The target is the chaperone NapD: MPDPERAAAEPLGVISSLVVQARPERLAEIVDAIQARSDAEIAAMDPVGKLVVVLETASDRGLADATDALAALPGVLSVALVYHHSEPRAEGQAGLSPDWRAPR

The starting binder is a 92-residue minibinder: SPSYISKEEVAREFSERIQKVSDEVRDFFKHHGDNEPLLKALDELTRIFRELENSDDDISKKEIRGFIKRMIKLMGVIQFLLESLAFSANNQ

Predicted structure:
């Protein structure tokens, strides 16, 4: 069983795709900075400075922090979240039981 | 472990999301013609989804997250391509 203090309180992870627009002359430096992160992968890029970055973070706060860090890189013009998936917490809601089998 | 991320729930959710992506791509092709990178990205997304659907029901949470990451990645690539291609078409 993973760390029980965290397993009950939040999604197990957030997986996101971001579209990053960057100045082309800074692109090599921005690529290096993204690749230095353990939570990020570059999925696509073009020479005009648009990138797709996939983030895997432990929480929504982690996603926000990573997004802010990318936006702060010199030469980054914008960072847009285009898709994400958080692990649902429906079973962690109060009163959730195996009640989709139980009659009311 | 009894995770709240189940294969069935993920497949149901992504079936809807991928259908919308597929419709967007097909609509793009109707207006702008075929584009091989976009078609390949959609084909790969579909293949990954079918792999998930065909996986064992006792697939691990880590493996399910792997499928989610691959699908989210390709959906992001498709969005990137749609935006880049639409920009080029508008600037002709």
């Amino acid at each position: 069983m993973p760390d029980p203090e965290r397993a009950a309180a939040e999604p197990l992870g957030v997986i996101s795709s971001l579209v990053v627009q960057a100045r082309p002359e800074r692109l090599a430096e921005i690529v290096d900075a993204i690749q230095a992160r353990s939570d990020a992968e570059i999925a696509a890029m073009d020479p005009v400075g648009k990138l797709v970055v996939v983030l895997e973070t432990a929480s929504d706060r982690g996603l926000a922090d990573a997004t802010d860090a990318l936006a702060a890189l010199p030469g980054v013009l914008s960072v847009a979240l285009v898709y994400h998936h958080s692990e649902p917490r429906a079973e962690g809601q109060a009163g959730l039981s195996p009640d989709w089998r139980a009659p009311r | 472990s009894p995770s709240y991320i189940s294969k069935e729930e993920v497949a149901r959710e992504f079936s809807e999301r991928i259908q919308k992506v597929s419709d967007e791509v097909r609509d793009f092709f109707k207006h702008h013609g075929d584009n091989e990178p976009l078609l390949k990205a959609l084909d790969e997304l579909t293949r990954i989804f079918r792999e998930l659907e065909n996986s064992d029901d006792d697939i691990s949470k880590k493996e399910i997250r792997g499928f989610i990451k691959r699908m989210i990645k390709l959906m992001g690539v498709i969005q990137f391509l749609l935006e880049s291609l639409a920009f080029s078409a508008n600037n002709q």

The site lies mostly on NapD's β-strands, where hydrophobic residues such as I15, V52 and V54 sit among the charged E41, D46, K50 and E56. The binder lays its third helix across this surface, while its first helix reaches the target strand that runs from V82 to H85. Every structure and binding effect described here comes from computation rather than measurement.

The first design makes the change K69→R in helix 3. The original lysine rests against the target's I15 and V54 and forms salt bridges with its E41 and E56. In predicted binding, K69→R versus the starting binder comes out in the variant's favor, and it becomes the running best. The arginine keeps the same partners, while the binder's V77 loses touch with target A43. Arginine's broad, flat charged group may span the glutamates more comfortably, but the contacts alone don't explain the gain.

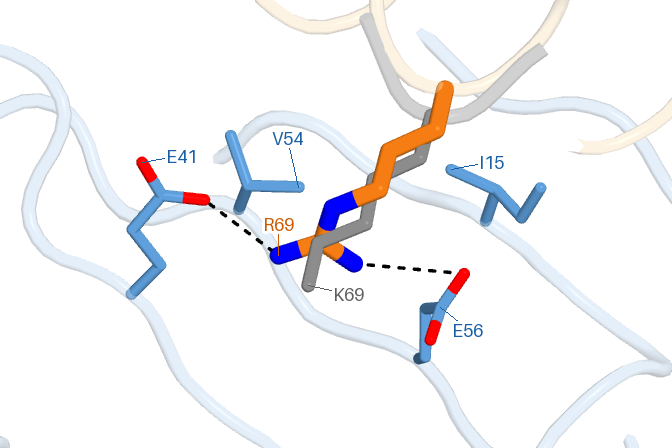
K69→R, with the old side chain in gray, the new one in orange, and target residues I15, E41, V54 and E56 in blue. In every panel, a dashed line is a polar contact in that particular model; the text follows the consensus of the predictions, so the two can differ.

Next is R65→S, one turn earlier on the same helix. This arginine pairs with target E56 in the starting binder and leans on target L12 in the running best. All told, the R65→S variant is predicted to bind more weakly, so R65 stays. Serine only grazes NapD's P11, L12 and I15. The position probably needs a longer side chain to reach the target, and a positive charge may also help so near E56.

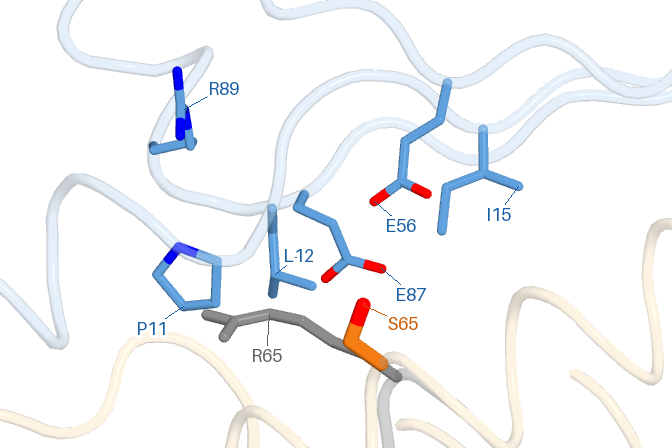
R65→S beside target residues P11, L12, I15, E56, E87 and R89.

Over in helix 1, R17→A replaces an arginine that hydrogen-bonds to the backbone of target H84. Honestly, the mutant looks like an improvement in the prediction, and it is carried forward along with R69. The binder shifts its pose, and the alanine settles against target Y83. The binder's F14 now meets that tyrosine too, and its E13 hydrogen-bonds to it, while its I72 lets go of target H84. A likely reading is that removing a long side chain lets helix 1 close in around Y83, which is worth more than the lost hydrogen bond.

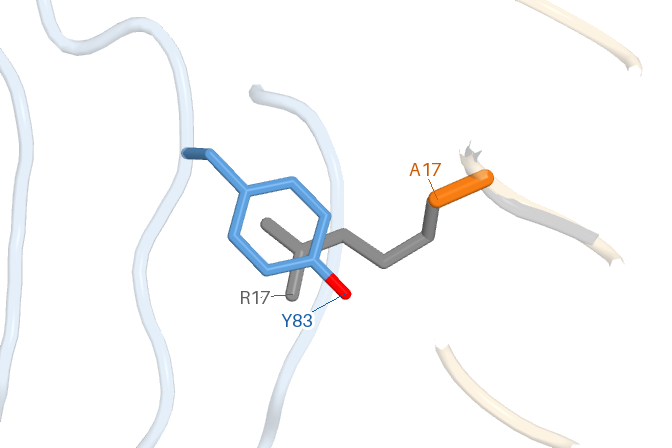
R17→A near target Y83, with the old binder laid onto the new pose.

F14→V changes the helix 1 phenylalanine that now lies against target Y83. The model says this greatly weakens the interface, and the running best keeps F14. Valine touches target L96 instead. The binder's I72 trades target Y83 for H84 and L96, and its E13 loses the hydrogen bonds to target Y83 and H85. A short, branched side chain apparently cannot stand in for the aromatic ring that supports this cluster.

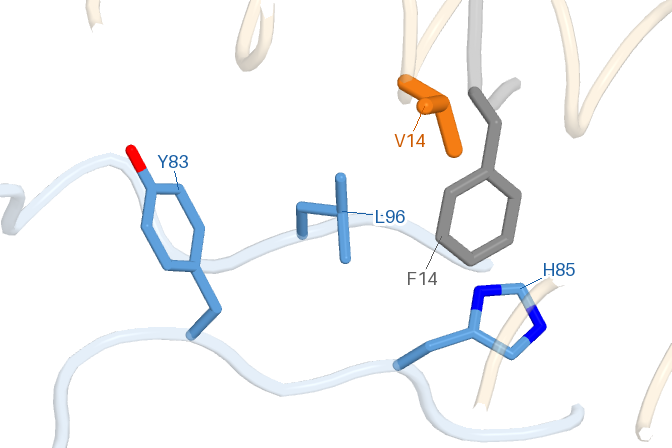
F14→V with target residues Y83, H85 and L96.

S88→K alters a serine late in helix 3 that has no lasting contact with NapD. In terms of predicted binding, the change leaves the binder about on par with the running best, and it is not kept. The lysine finds no steady partner either, which presumably explains why the added charge matters so little. Elsewhere, the binder's R65 picks up a contact with target L12.

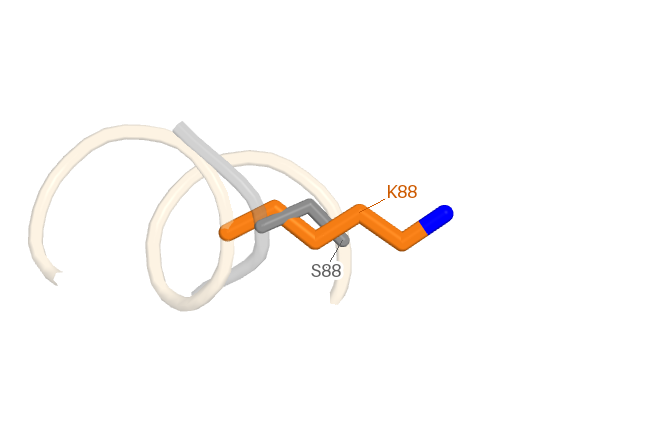
S88→K, with no target residue close enough to be drawn.

R12→K swaps one positive residue for another in helix 1, where the arginine makes no consistent contact with the target. Against the running best, computed binding is roughly a tie, so R12 remains. The lysine also stays off the interface. The binder's R65 again touches target L12, a contact that seems to come and go with little consequence.

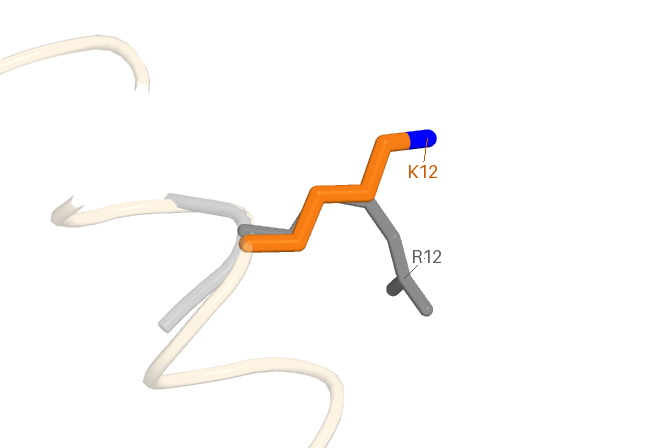
R12→K on the binder, with no target residue near enough to show.

Back on helix 3, L82→M replaces a leucine with no regular partner on NapD. All told, the variant is expected to bind much as before, and the leucine stays. Methionine reaches A102 and P103 near the end of the target chain. The binder also gains a salt bridge from E13 to target R89, a hydrogen bond from S84 to target D46, and a contact from R65 to target P11. Most of these partners lie outside the central strands and may be too mobile to offer much grip.

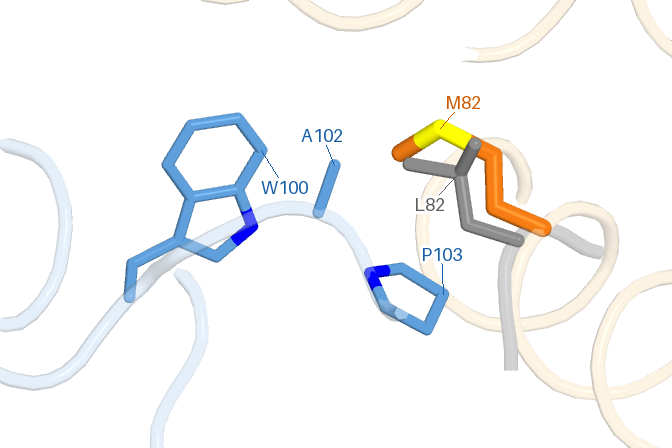
L82→M with target residues W100, A102 and P103.

F80→H changes a helix 3 phenylalanine that nestles among the target's A44, M45, D46, K50 and V52. Honestly, the modelled mutant looks like a big step backward, and it is dropped. Histidine keeps only D46 and V52 from that patch. The pose shifts, and over in helix 1 the binder's E13 and F14 both lose target Y83. The smaller, more polar ring probably fills the patch poorly, unsettling the way the whole binder sits.

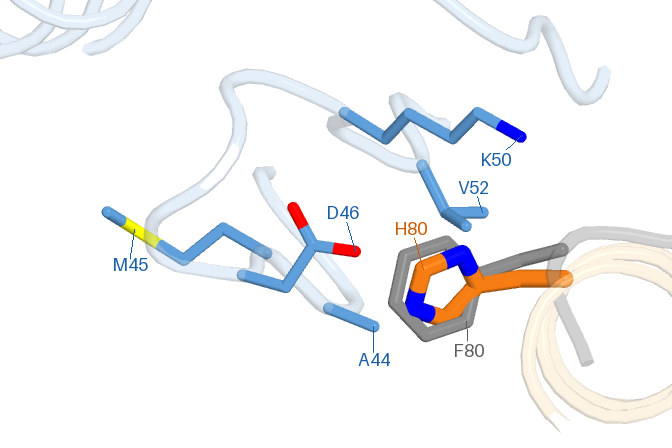
F80→H among target residues A44, M45, D46, K50 and V52.

E24→Q removes the charge from a helix 1 glutamate that has no stable contact with the target. The model says the interface stays essentially intact, and the running best is unchanged. Glutamine engages NapD no more than glutamate does, so this charge seems to matter little for binding.

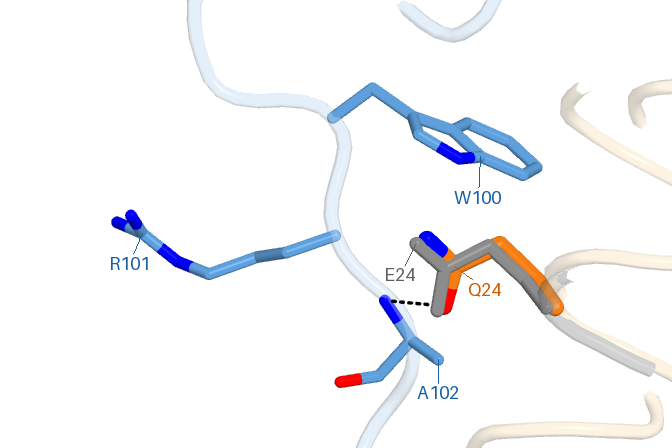
E24→Q with target residues W100, R101 and A102.

Y4→L sits in the loop near the binder's N-terminus, where the tyrosine just brushes target P88. For binding NapD, the prediction puts this design about level with the running best, and Y4 is retained. Leucine makes a similarly faint contact with target R89. Neither side chain appears to bury enough surface to make a difference.

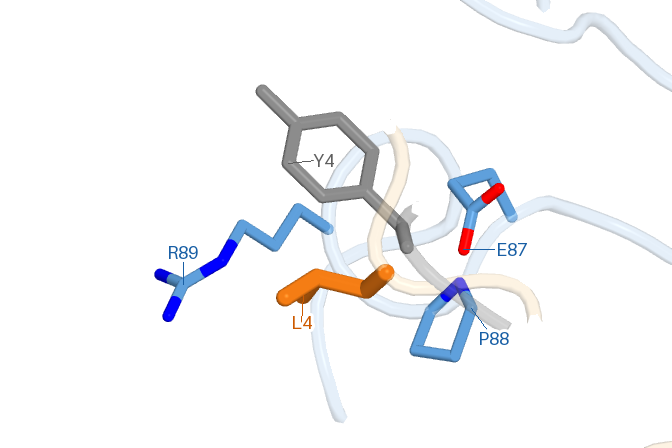
Y4→L near target residues E87, P88 and R89.

K73→R changes a helix 3 lysine that forms a salt bridge with the target's E41 and lies along its A43 and V54. K73→R versus the running best is close to a draw in predicted binding, so the lysine stays. Arginine reproduces the same contacts. Both residues offer a hydrocarbon stem with a positive tip, and that seems to be enough here.

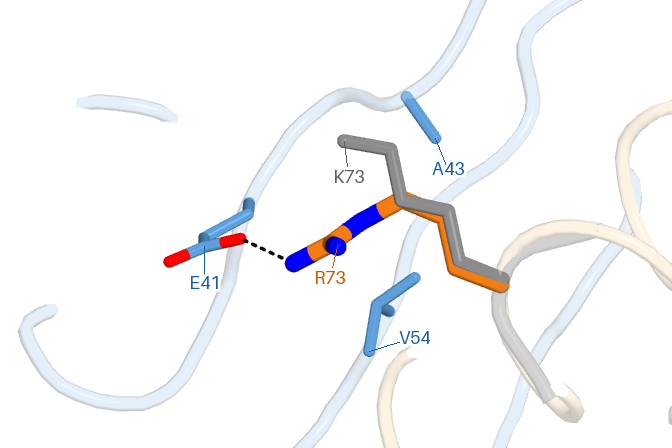
K73→R beside target residues E41, A43 and V54.

I5→V trims a carbon from a loop isoleucine that rests on target P88. All told, the variant is computed to bind about as strongly as the running best, and it is not adopted. Valine touches target E87 and R89 instead. The binder's E13 pairs with target R89, its E83 meets target P103, and its N90 hydrogen-bonds to the backbone of target R104. As with L82→M, contacts along NapD's C-terminal stretch appear to add little.

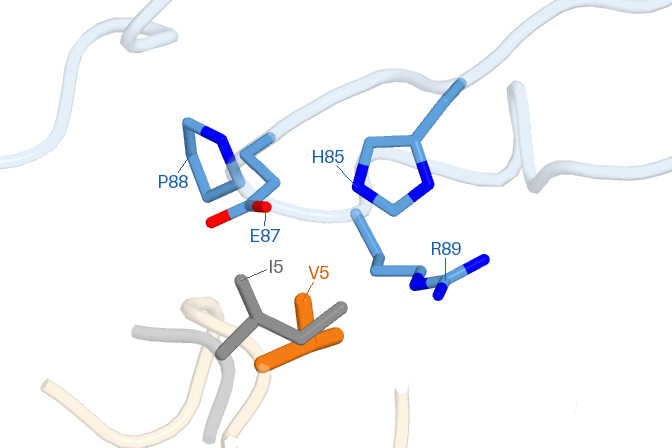
I5→V with target residues H85, E87, P88 and R89.

F80→E returns to the phenylalanine that covers the target's A44, M45, D46, K50 and V52. Frankly, this mutant looks like a step backward in the model, and F80 stays. Glutamate touches target V19, K50 and V52, but it also brings a negative charge close to target D46. The binder's E13, F14 and A17 all lose target Y83. Charge repulsion may contribute, but since histidine also fares badly, the common cause is more likely the loss of a large hydrophobic ring.

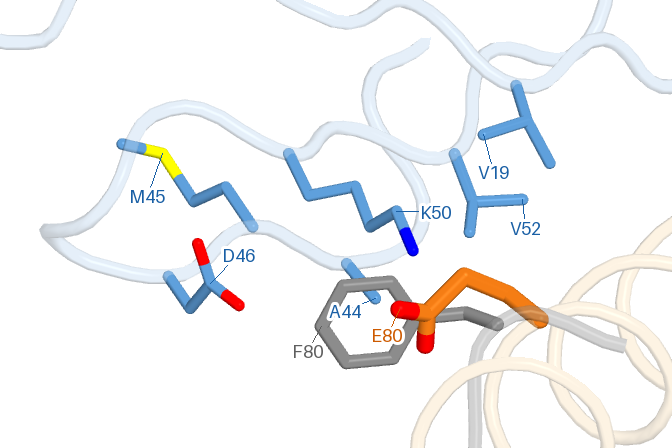
F80→E among target residues V19, A44, M45, D46, K50 and V52.

R69→H replaces the arginine that lies over the target's I15 and V54 and bridges its E41 and E56. The model says the interface is left about as strong, and the running best keeps R69. Histidine hydrogen-bonds to both glutamates and rests against E56, while the binder's E13 gains a salt bridge to target R89. Since histidine matches arginine and arginine beats lysine, a flat group that donates hydrogen bonds may matter more than a full charge. That is tentative, because the lysine comparison comes before the pose shift caused by R17→A.

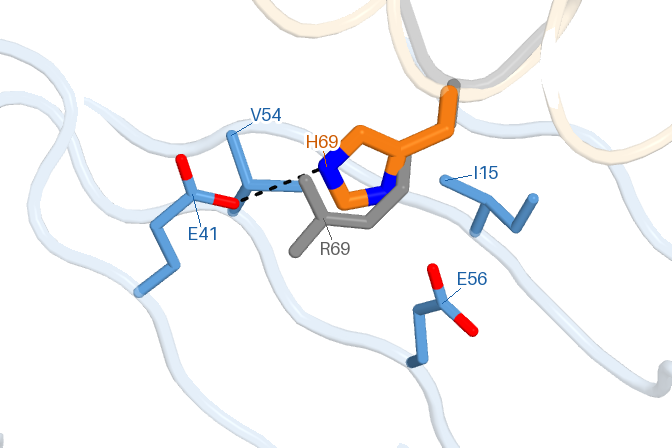
R69→H beside target residues I15, E41, V54 and E56.

Y4→I revisits the loop tyrosine that skims target P88. In terms of expected binding, it makes the binder comparable to the running best, and it is set aside. Isoleucine has no persistent contact with NapD. Together with Y4→L, this suggests that position 4 contributes little to the interface.

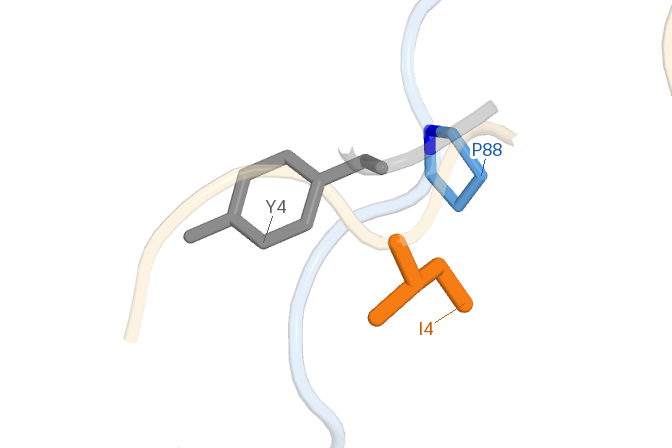
Y4→I near target residue P88.

I68→K puts a charge in place of a helix 3 isoleucine that sits against the target's I15 and H85. In predicted binding, the advantage goes to the running best by a wide margin, so I68 stays. Lysine still touches both residues and even adds a hydrogen bond to target H85 and a salt bridge to target E87, though the binder's E13 loses its hydrogen bond to target Y83. The new polar contacts probably cannot repay the cost of stripping water from a charge and giving up isoleucine's snug hydrophobic fit.

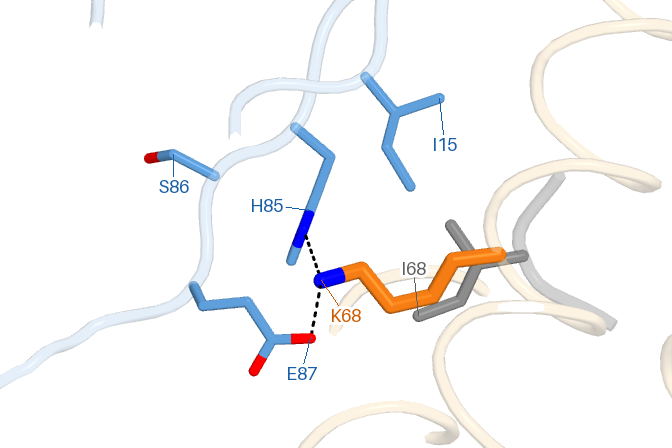
I68→K with target residues I15, H85, S86 and E87.

The best design overall is R17→A/K69→R. It is predicted to bind far better than the starting binder, and its interface is modelled with confidence. Its sequence is: SPSYISKEEVAREFSEAIQKVSDEVRDFFKHHGDNEPLLKALDELTRIFRELENSDDDISKKEIRGFIRRMIKLMGVIQFLLESLAFSANNQ

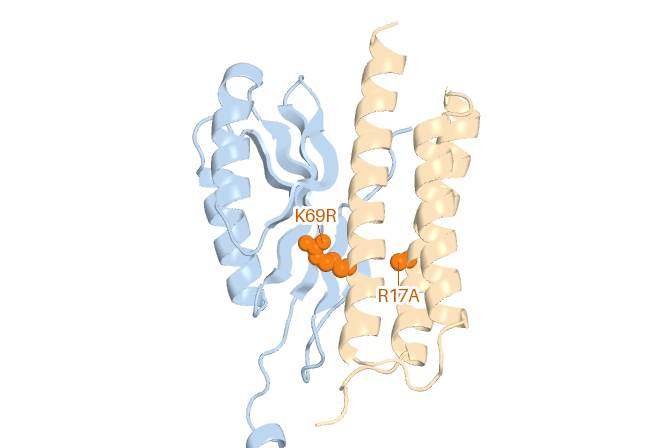
The whole final complex, with NapD in pale blue, the binder in pale orange, and the side chains changed by R17→A/K69→R as orange spheres.

So what does NapD want from a binder? The predictions favor hydrophobic anchors on helix 3: phenylalanine at 80 for the target patch around A44, M45 and V52, and isoleucine at 68 against target I15 and H85. Beside them, the target's acidic E41 and E56 suit positive or hydrogen-bonding partners, namely arginine at binder position 65, arginine or histidine at 69, and lysine or arginine at 73. The binder's I72, M75, Q79 and E83 complete this face, though no design tests them.

On helix 1, the predictions favor an aromatic ring at 14 and a small residue at 17, gathered around target Y83. The binder's E13 hydrogen-bonds to that tyrosine, and the bond disappears in several of the designs predicted to bind more weakly. The changes to avoid are polar or charged residues at binder positions 68 and 80, and short side chains at 14 and 65. The substitutions tried at the binder's peripheral positions 4, 5, 12, 24, 82 and 88 leave predicted binding about the same, even when they add contacts.